Fitting a nanobody to a DUF4303 protein

A tryptophan sits in a loop of the target, a DUF4303 domain-containing protein, with a tyrosine and a leucine just before it and two glutamates close behind. This stretch offers a binder both greasy surface and negative charge.

The target sequence: MLAGRALSAKSHLDTQTGWVIALSEPYSALLRLQLRHEDLSRWLAAPLPSPSRWSDWRCIAGPWRLGNGECLASSSDEALDELLIACQALLARYPDNRAALKAFLASAQAENIQVAAYDRTGTHFVAGSLTYSESLYDLIAFLAVARGAADFLKAGDHGVALVHDYLWAEEGERETVAAIALAGQGESGFLSSTDLDTAAAPFDALVEAMLEAEDDPAFQPRNQLDQL

The starting nanobody: QVQLVESGGGLVQAGGSLRLSCAASGRTSSLYSMGWFRQAPGKERESVAAIILREDLTHYADSVKGRFTISRDNSKNTVYLQMNSLKPEDTAVYYCAASKGLRIVRISAIDYWGQGTQVTVSS

Backbone model:
């Protein structure tokens, strides 16, 4: 069990019904990029970034505790570095961003709600899973891959990566755990709480569409990663 | 229209167990989620356990985690709450709830309620 997983809804080690230990409180993870198809293809084929490239991971909201007991928000540089090294080791399993995204969108759940699609008319890419993970480790892995896309954005292009509790947040509880704005020349940064509604709004319609399609017996999840 | 009918409540000593059942009937194909809420005297109704039907994902209030288990029988449109290691503070009226949307843990998102079943845990 990795250090980042100890503080949220716990992962269960169920050796074997294969379904009884669903991640009981997974966050949704979603990405939207405004960019040309050519640049998207280059990013998907590119190697993964290191999470150590960024130093602002303490901005991830929530009561996360690291393996040594420190809270993420006030963690020492040493504890944060250890977390990021572990995240890097996870990412090293994948040859490129396409492979990482395919793995992130896959689920052990009986029915997986996911999308990965490019709209050439609107020139935007969306990707995500409503049932991604409850592990800080996995959240950083997703966000690091997403932030690497900023290297492929041109002037005027932009994106948002979102980790959000679409399923279990009660009224008055924090829903958004992380929202990161992406801009050209590799720039990215966490959004403040006052910017979240604007940045998250495009995802609301996407999430509603994903749920409606899931009810359709003819629904096939739209995952275009192999074609992009 | 959906109707929810609870059963299984009663009186039990601390440390004991009960299983609540909720049978859903009517247009149940419109439901995304079901769950259990409870209301103790003088307190607000609170979420206890929830399940997203299509994904079989579950959620529990911290006060019951590890002691209560929500499950369902796909063939019977029935959701169960297995309550183990019961404590006097679990005493409440337990309500079955169902929603056409995602947010089953929010009272404002509940589309259908059962009538409630009393659970009393004596010391």
């Amino acid at each position: 069990m990795l250090a980042g997983r100890a503080l949220s809804a716990k992962s269960h080690l169920d050796t074997q019904t294969g379904w009884v230990i669903a991640l009981s409180e997974p966050y949704s993870a979603l990405l939207r990029l405004q960019l040309r198809h050519e640049d998207l293809s280059r990013w998907l084929a590119a190697p993964l970034p290191s999470p150590s490239r960024w130093s602002d991971w303490r901005c991830i909201a929530g009561p996360w505790r690291l393996g040594n007991g420190e809270c993420l928000a006030s963690s020492s540089d040493e504890a944060l570095d250890e977390l990021l090294i572990a995240c890097q080791a996870l990412l090293a399993r994948y040859p490129d961003n396409r492979a990482a995204l395919k793995a992130f969108l896959a689920s052990a759940q009986a029915e997986n709600i996911q999308v990965a699609a490019y709209d050439r008319t609107g020139t935007h890419f969306v990707a995500g899973s409503l049932t991604y993970s409850e592990s800080l480790y996995d959240l950083i892995a997703f966000l690091a891959v997403a932030r690497g896309a900023a290297d492929f954005l041109k002037a005027g292009d932009h994106g948002v990566a979102l980790v959000h509790d679409y399923l279990w947040a009660e009224e008055g509880e924090r829903e958004t755990v992380a929202a990161i704005a992406l801009a050209g020349q590799g720039e990215s940064g966490f959004l403040s709480s006052t910017d979240l509604d604007t940045a998250a709004a495009p995802f609301d319609a996407l999430v509603e569409a994903m749920l409606e399609a899931e009810d359709d017996p003819a629904f096939q999840p739209r995952n275009q990663l192999d074609q992009l | 229209q959906v109707q929810l009918v609870e059963s299984g409540g009663g009186l039990v000593q601390a440390g004991g167990s009960l299983r609540l059942s909720c049978a859903a009937s009517g247009r149940t194909s419109s439901l995304y989620s079901m769950g259990w809420f409870r209301q103790a005297p003088g307190k607000e109704r609170e979420s206890v356990a929830a399940i997203i039907l299509r994904e079989d994902l579950t959620h529990y209030a911290d006060s019951v985690k590890g002691r209560f288990t929500i499950s369902r029988d796909n063939s019977k449109n029935t959701v169960y709450l297995q309550m183990n290691s019961l404590k006097p503070e679990d005493t409440a009226v337990y309500y079955c709830a169902a929603s056409k949307g995602l947010r089953i843990v929010r009272i404002s998102a509940i589309d259908y309620w059962g009538q409630g079943t009393q659970v009393t845990v004596s010391s």

Numbering runs sequentially along each chain, without an antibody scheme, and all mutations were in the nanobody. Every structure and effect on binding here came from computation rather than experiment. Each variant was compared with the working design, the best so far. At first that was the starting nanobody, which could not be placed reliably on the target.

His59Tyr, in CDR2, loosened the predicted hold on the target. Neither version had a trustworthy pose, so no contact could explain the difference.

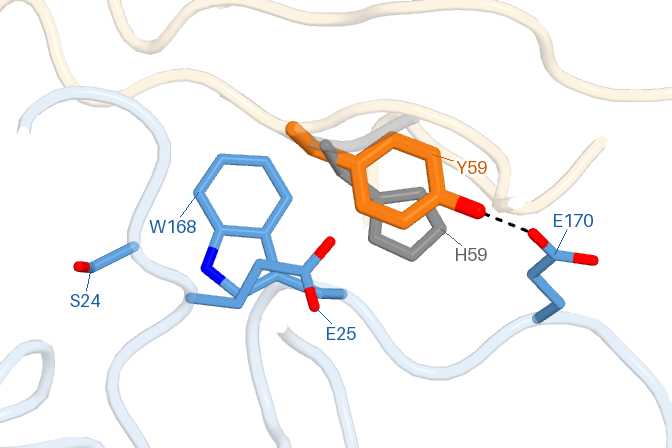
His59Tyr near the target's Glu25 and Trp168, with the old side chain gray, the new one orange and target residues blue. The close-ups each come from a single predicted structure, whose polar contacts are dashed; the text counts only contacts that most of the models share.

Between the starting design and Val105Gln, in CDR3, the better predicted binder was the starting design. With the polar amide in place, the binding position remained uncertain.

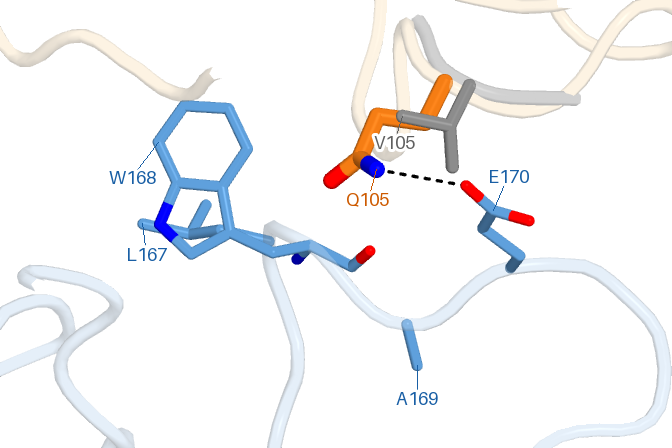
Val105Gln near the target's Trp168 and Glu170.

Leu102Tyr/Val105Met, both in CDR3, was predicted to improve binding greatly, and this became the working design. A credible pose appeared, with Tyr102 against the target's Tyr166, Leu167, Val207 and Leu211, and Met105 against its Trp168 and Glu170. A broad ring suits such a hydrophobic patch, and flexible methionine can mold itself to a tryptophan. Because the mutations came together, their shares of the gain were unknown.

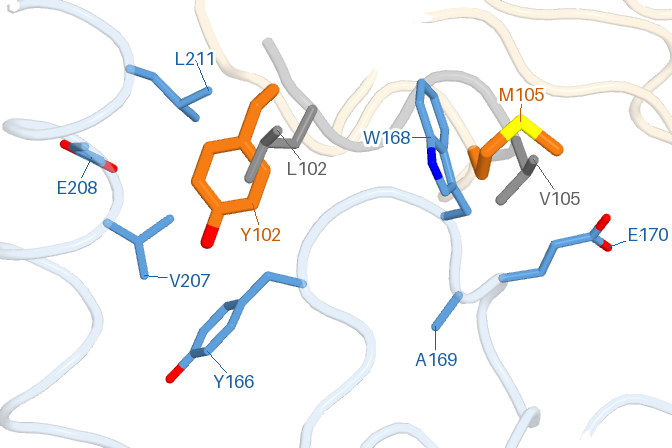
Leu102Tyr/Val105Met with the target's Tyr166, Trp168, Glu170, Val207 and Leu211.

With Ile52Phe, in CDR2, the modelled grip was far looser. Ile52 had rested on the target's Leu167 and Trp168, whereas the variant had no dependable pose. Phenylalanine is also hydrophobic, so its size or shape was the likelier problem.

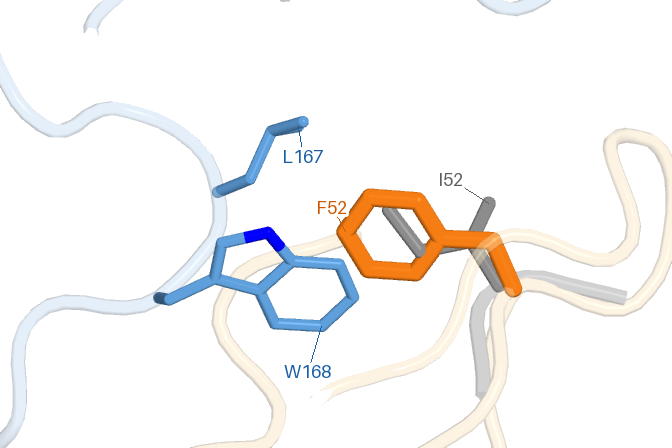
Ile52Phe overlaid beside the target's Leu167 and Trp168.

Of Tyr102Val/Arg106Lys and the working design, the latter was predicted to bind much better. The variant could not be placed with confidence. Valine has much less surface than tyrosine to offer the hydrophobic patch. Arg106, also in CDR3, had touched the target's Glu170 and Glu171 and formed a salt bridge with Glu175, and lysine kept its charge but shortened its reach. Either mutation could have been responsible.

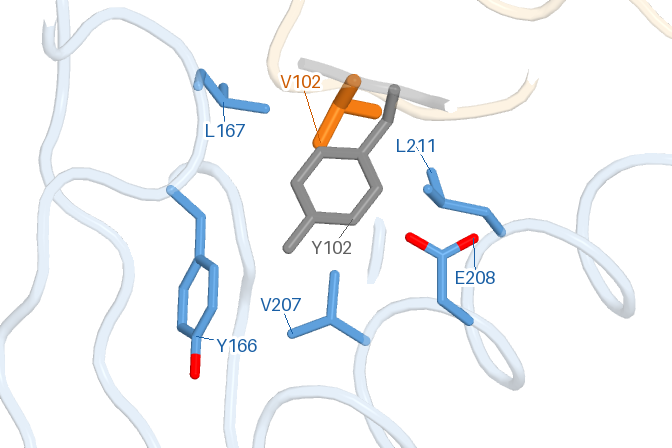
Tyr102Val near the target's Tyr166, Leu167, Val207 and Leu211.

Tyr102Ile/Ile107Asn severely impaired predicted binding, and the pose dissolved. Ile107, in CDR3, had only grazed the target's Glu171, which made the missing ring at 102 the stronger suspect, though the two effects were not separated.

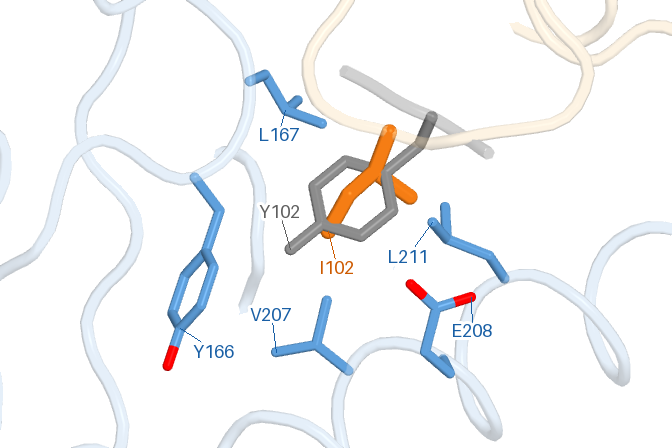
Tyr102Ile near the target's Tyr166, Leu167, Val207 and Leu211.

Glu55Asp/Ile104Pro left the computed hold much weaker, with no reliable pose. Glu55, in CDR2, had lain against the target's Ile113, close to the like charge of Glu214, and aspartate kept that charge on a shorter arm. Ile104 had merely brushed the target's Trp168, but proline restricts the backbone and may have reshaped CDR3.

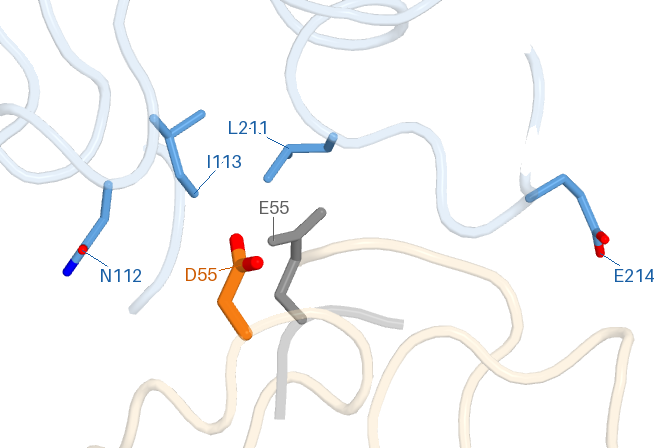
Glu55Asp near the target's Ile113, Leu211 and Glu214.

Between Tyr32Lys, in CDR1, and the working design, neither was clearly the better predicted binder. Tyr32 had leaned on the target's Leu211 and Glu212 and hydrogen-bonded to the Glu212 backbone, while lysine only skimmed Asp215. The nanobody's Tyr102 also lost much of its packing. However, its Lys65 and Arg103 gained salt bridges to the target's Glu25 and Glu175, respectively, which may have compensated. Tyr32 stayed.

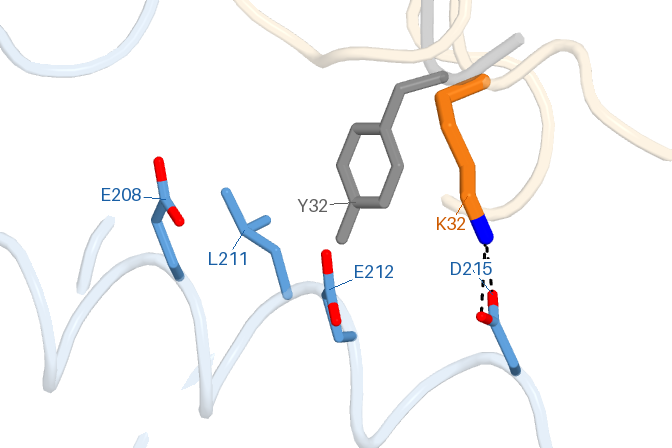
Tyr32Lys with the target's Leu211, Glu212 and Asp215.

Tyr102Asn was expected to weaken binding sharply, and it left no credible pose. This mutation isolated position 102, and a small polar amide is a poor cover for leucine and valine. Together with the paired variants, it suggested that the target's patch favored a large ring.

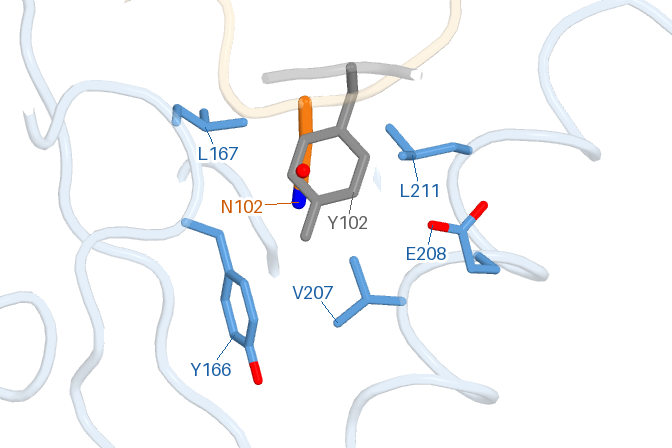
Tyr102Asn near the target's Tyr166, Leu167, Val207 and Leu211.

Arg103Val, next along CDR3, made the predicted grip far looser and the placement uncertain. Arg103 had formed a salt bridge with the target's Asp204. Valine cannot, and losing that pairing was a plausible cause.

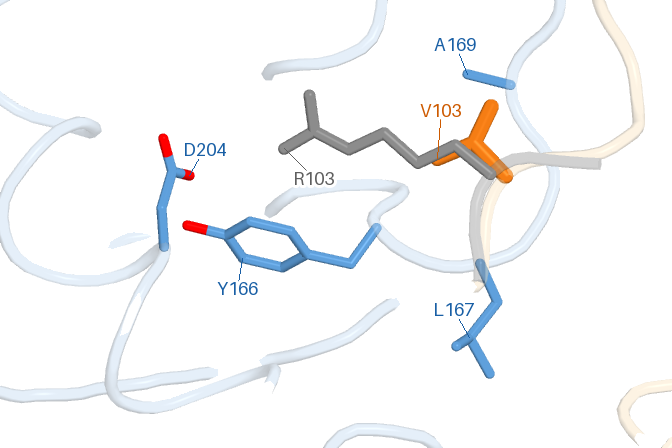
Arg103Val overlaid near the target's Leu167 and Asp204.

Given Glu55Trp and the working design, the prediction favored the variant, which was carried forward. Tryptophan kept the contact with the target's Ile113 and removed the negative charge near Glu214. The nanobody's neighboring Arg54 switched its salt bridge from the target's Asp215 to Glu214. Relief of repulsion likely helped, as perhaps did a larger nonpolar face against the isoleucine.

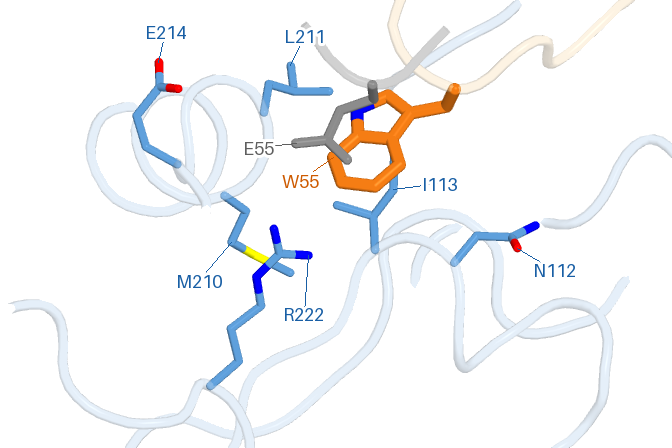
Glu55Trp with the target's Ile113, Leu211 and Glu214.

Ile52Val was predicted to cost a great deal of binding strength. Ile52 had been resting on the target's Trp168, and removing a single carbon was enough to lose the pose. With both a larger and a smaller hydrophobic residue faring badly, this spot appeared to need a close fit.

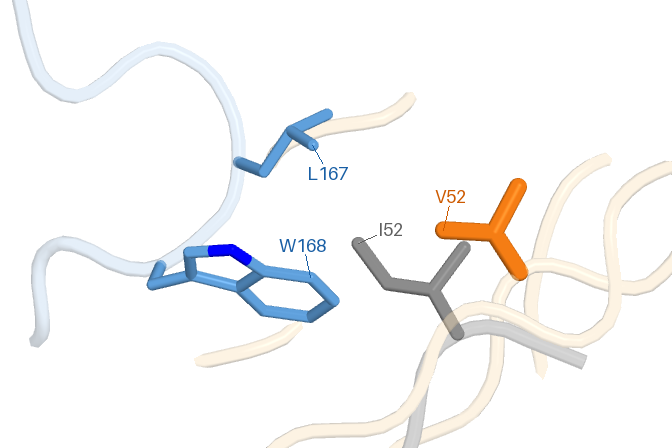
Ile52Val beside the target's Leu167 and Trp168.

With Arg106Leu, the modelled hold was neither firmer nor looser. In this working design Arg106 touched the target's Glu170 and Glu171 without a salt bridge, and leucine touched the same pair. Positive charge seemed dispensable here, despite the acidic surroundings. Arginine was retained.

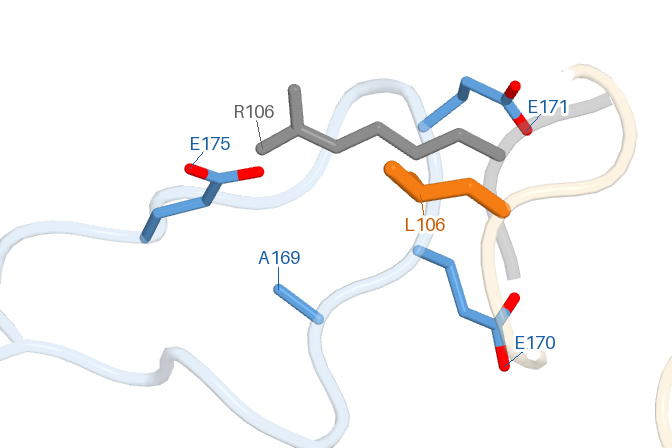
Arg106Leu with the target's Glu170, Glu171 and Glu175.

Between Leu57Val/His59Val, both in CDR2, and the working design, the expected advantage lay heavily with the working design. Leu57 had met the target's Thr131 and Trp168, while His59 had contacted Trp168 and hydrogen-bonded to Glu25. The variant had no settled pose. Two short valines may have left the tryptophan poorly covered, but neither could be blamed alone.

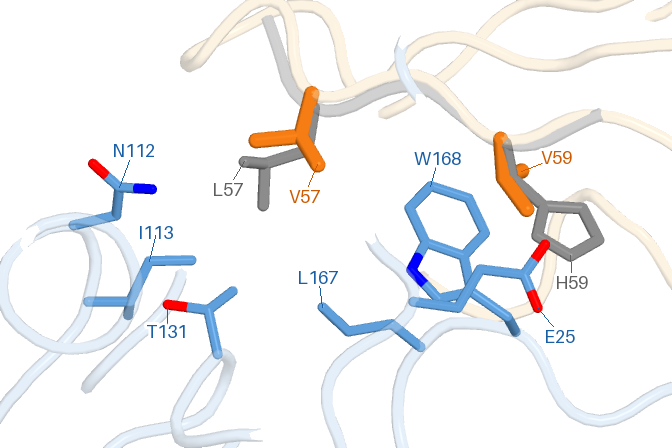
Leu57Val/His59Val overlaid near the target's Glu25, Thr131 and Trp168.

Tyr102Phe impaired computed binding, though the pose survived. Phenylalanine kept the contacts with the target's Val207 and Leu211 and added Tyr166, so the contacts did not explain the loss. The ring seemed enough to preserve the pose, with the hydroxyl contributing in some less obvious way.

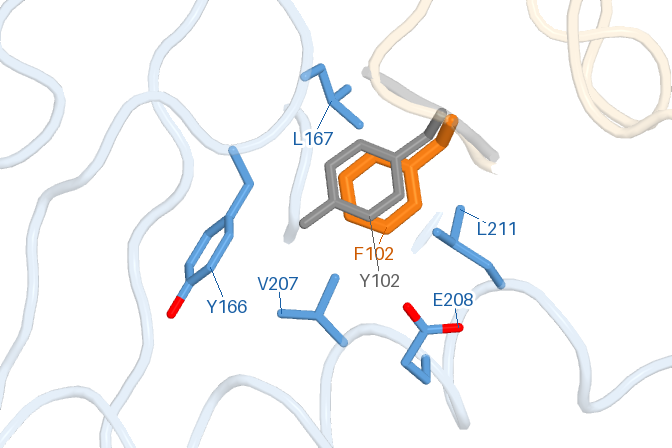
Tyr102Phe with the target's Tyr166, Val207 and Leu211.

His59Trp firmed up the predicted hold and was kept. Tryptophan gave up histidine's hydrogen bond to the target's Glu25 but still lay against Glu25 and Trp168. Elsewhere, the nanobody's Lys65 gained a hydrogen bond to the target's Leu23 backbone, and Arg106 lost touch with Glu170. The broader ring may have packed better. Tyrosine had not helped here, but it was tried before the nanobody had a stable pose, so this was no general rule about aromatics.

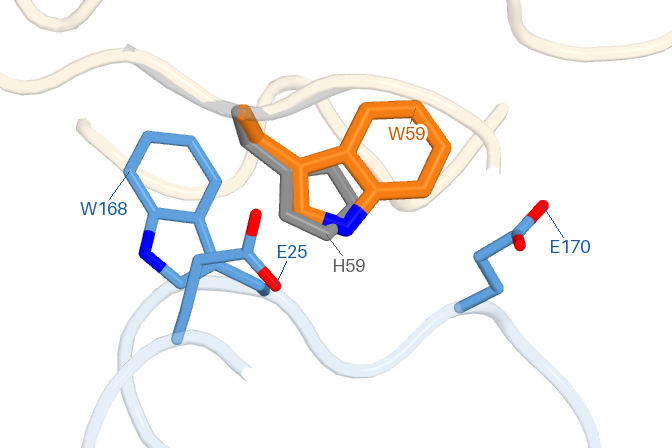
His59Trp overlaid with the target's Glu25, Trp168 and Glu170.

The best design overall was Leu102Tyr/Val105Met/Glu55Trp/His59Trp. It was predicted to bind far better than the start, with moderate confidence in its interface.

Its sequence: QVQLVESGGGLVQAGGSLRLSCAASGRTSSLYSMGWFRQAPGKERESVAAIILRWDLTWYADSVKGRFTISRDNSKNTVYLQMNSLKPEDTAVYYCAASKGYRIMRISAIDYWGQGTQVTVSS

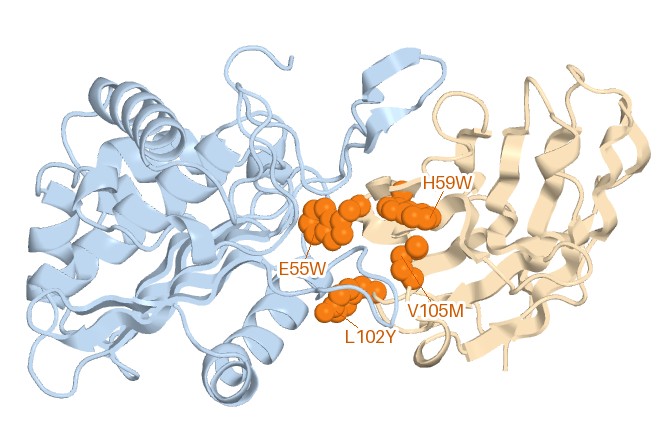
The whole final complex, with the target pale blue, the nanobody pale orange and the changed side chains as orange spheres.

The predictions favor a binder that surrounds the target's Trp168 with nonpolar side chains: isoleucine at 52 and tryptophan at 59, along with Leu57 and Met105, which were never judged on their own. They also favor covering the target's Leu211 and its neighbors, with tyrosine at 102 reaching Leu167 and Val207, and tryptophan at 55 reaching Ile113. Arginine at 103 appears worth keeping, although it was not among the final model's contacts. Positions 32 and 106 each tolerated a very different residue, and the nanobody's residues 106 to 108 met the acidic edge of the site around Glu171.

The same predictions argue against resizing Ile52, trading the tyrosine at 102 for anything smaller, or placing an acid at 55, next to the target's Glu214.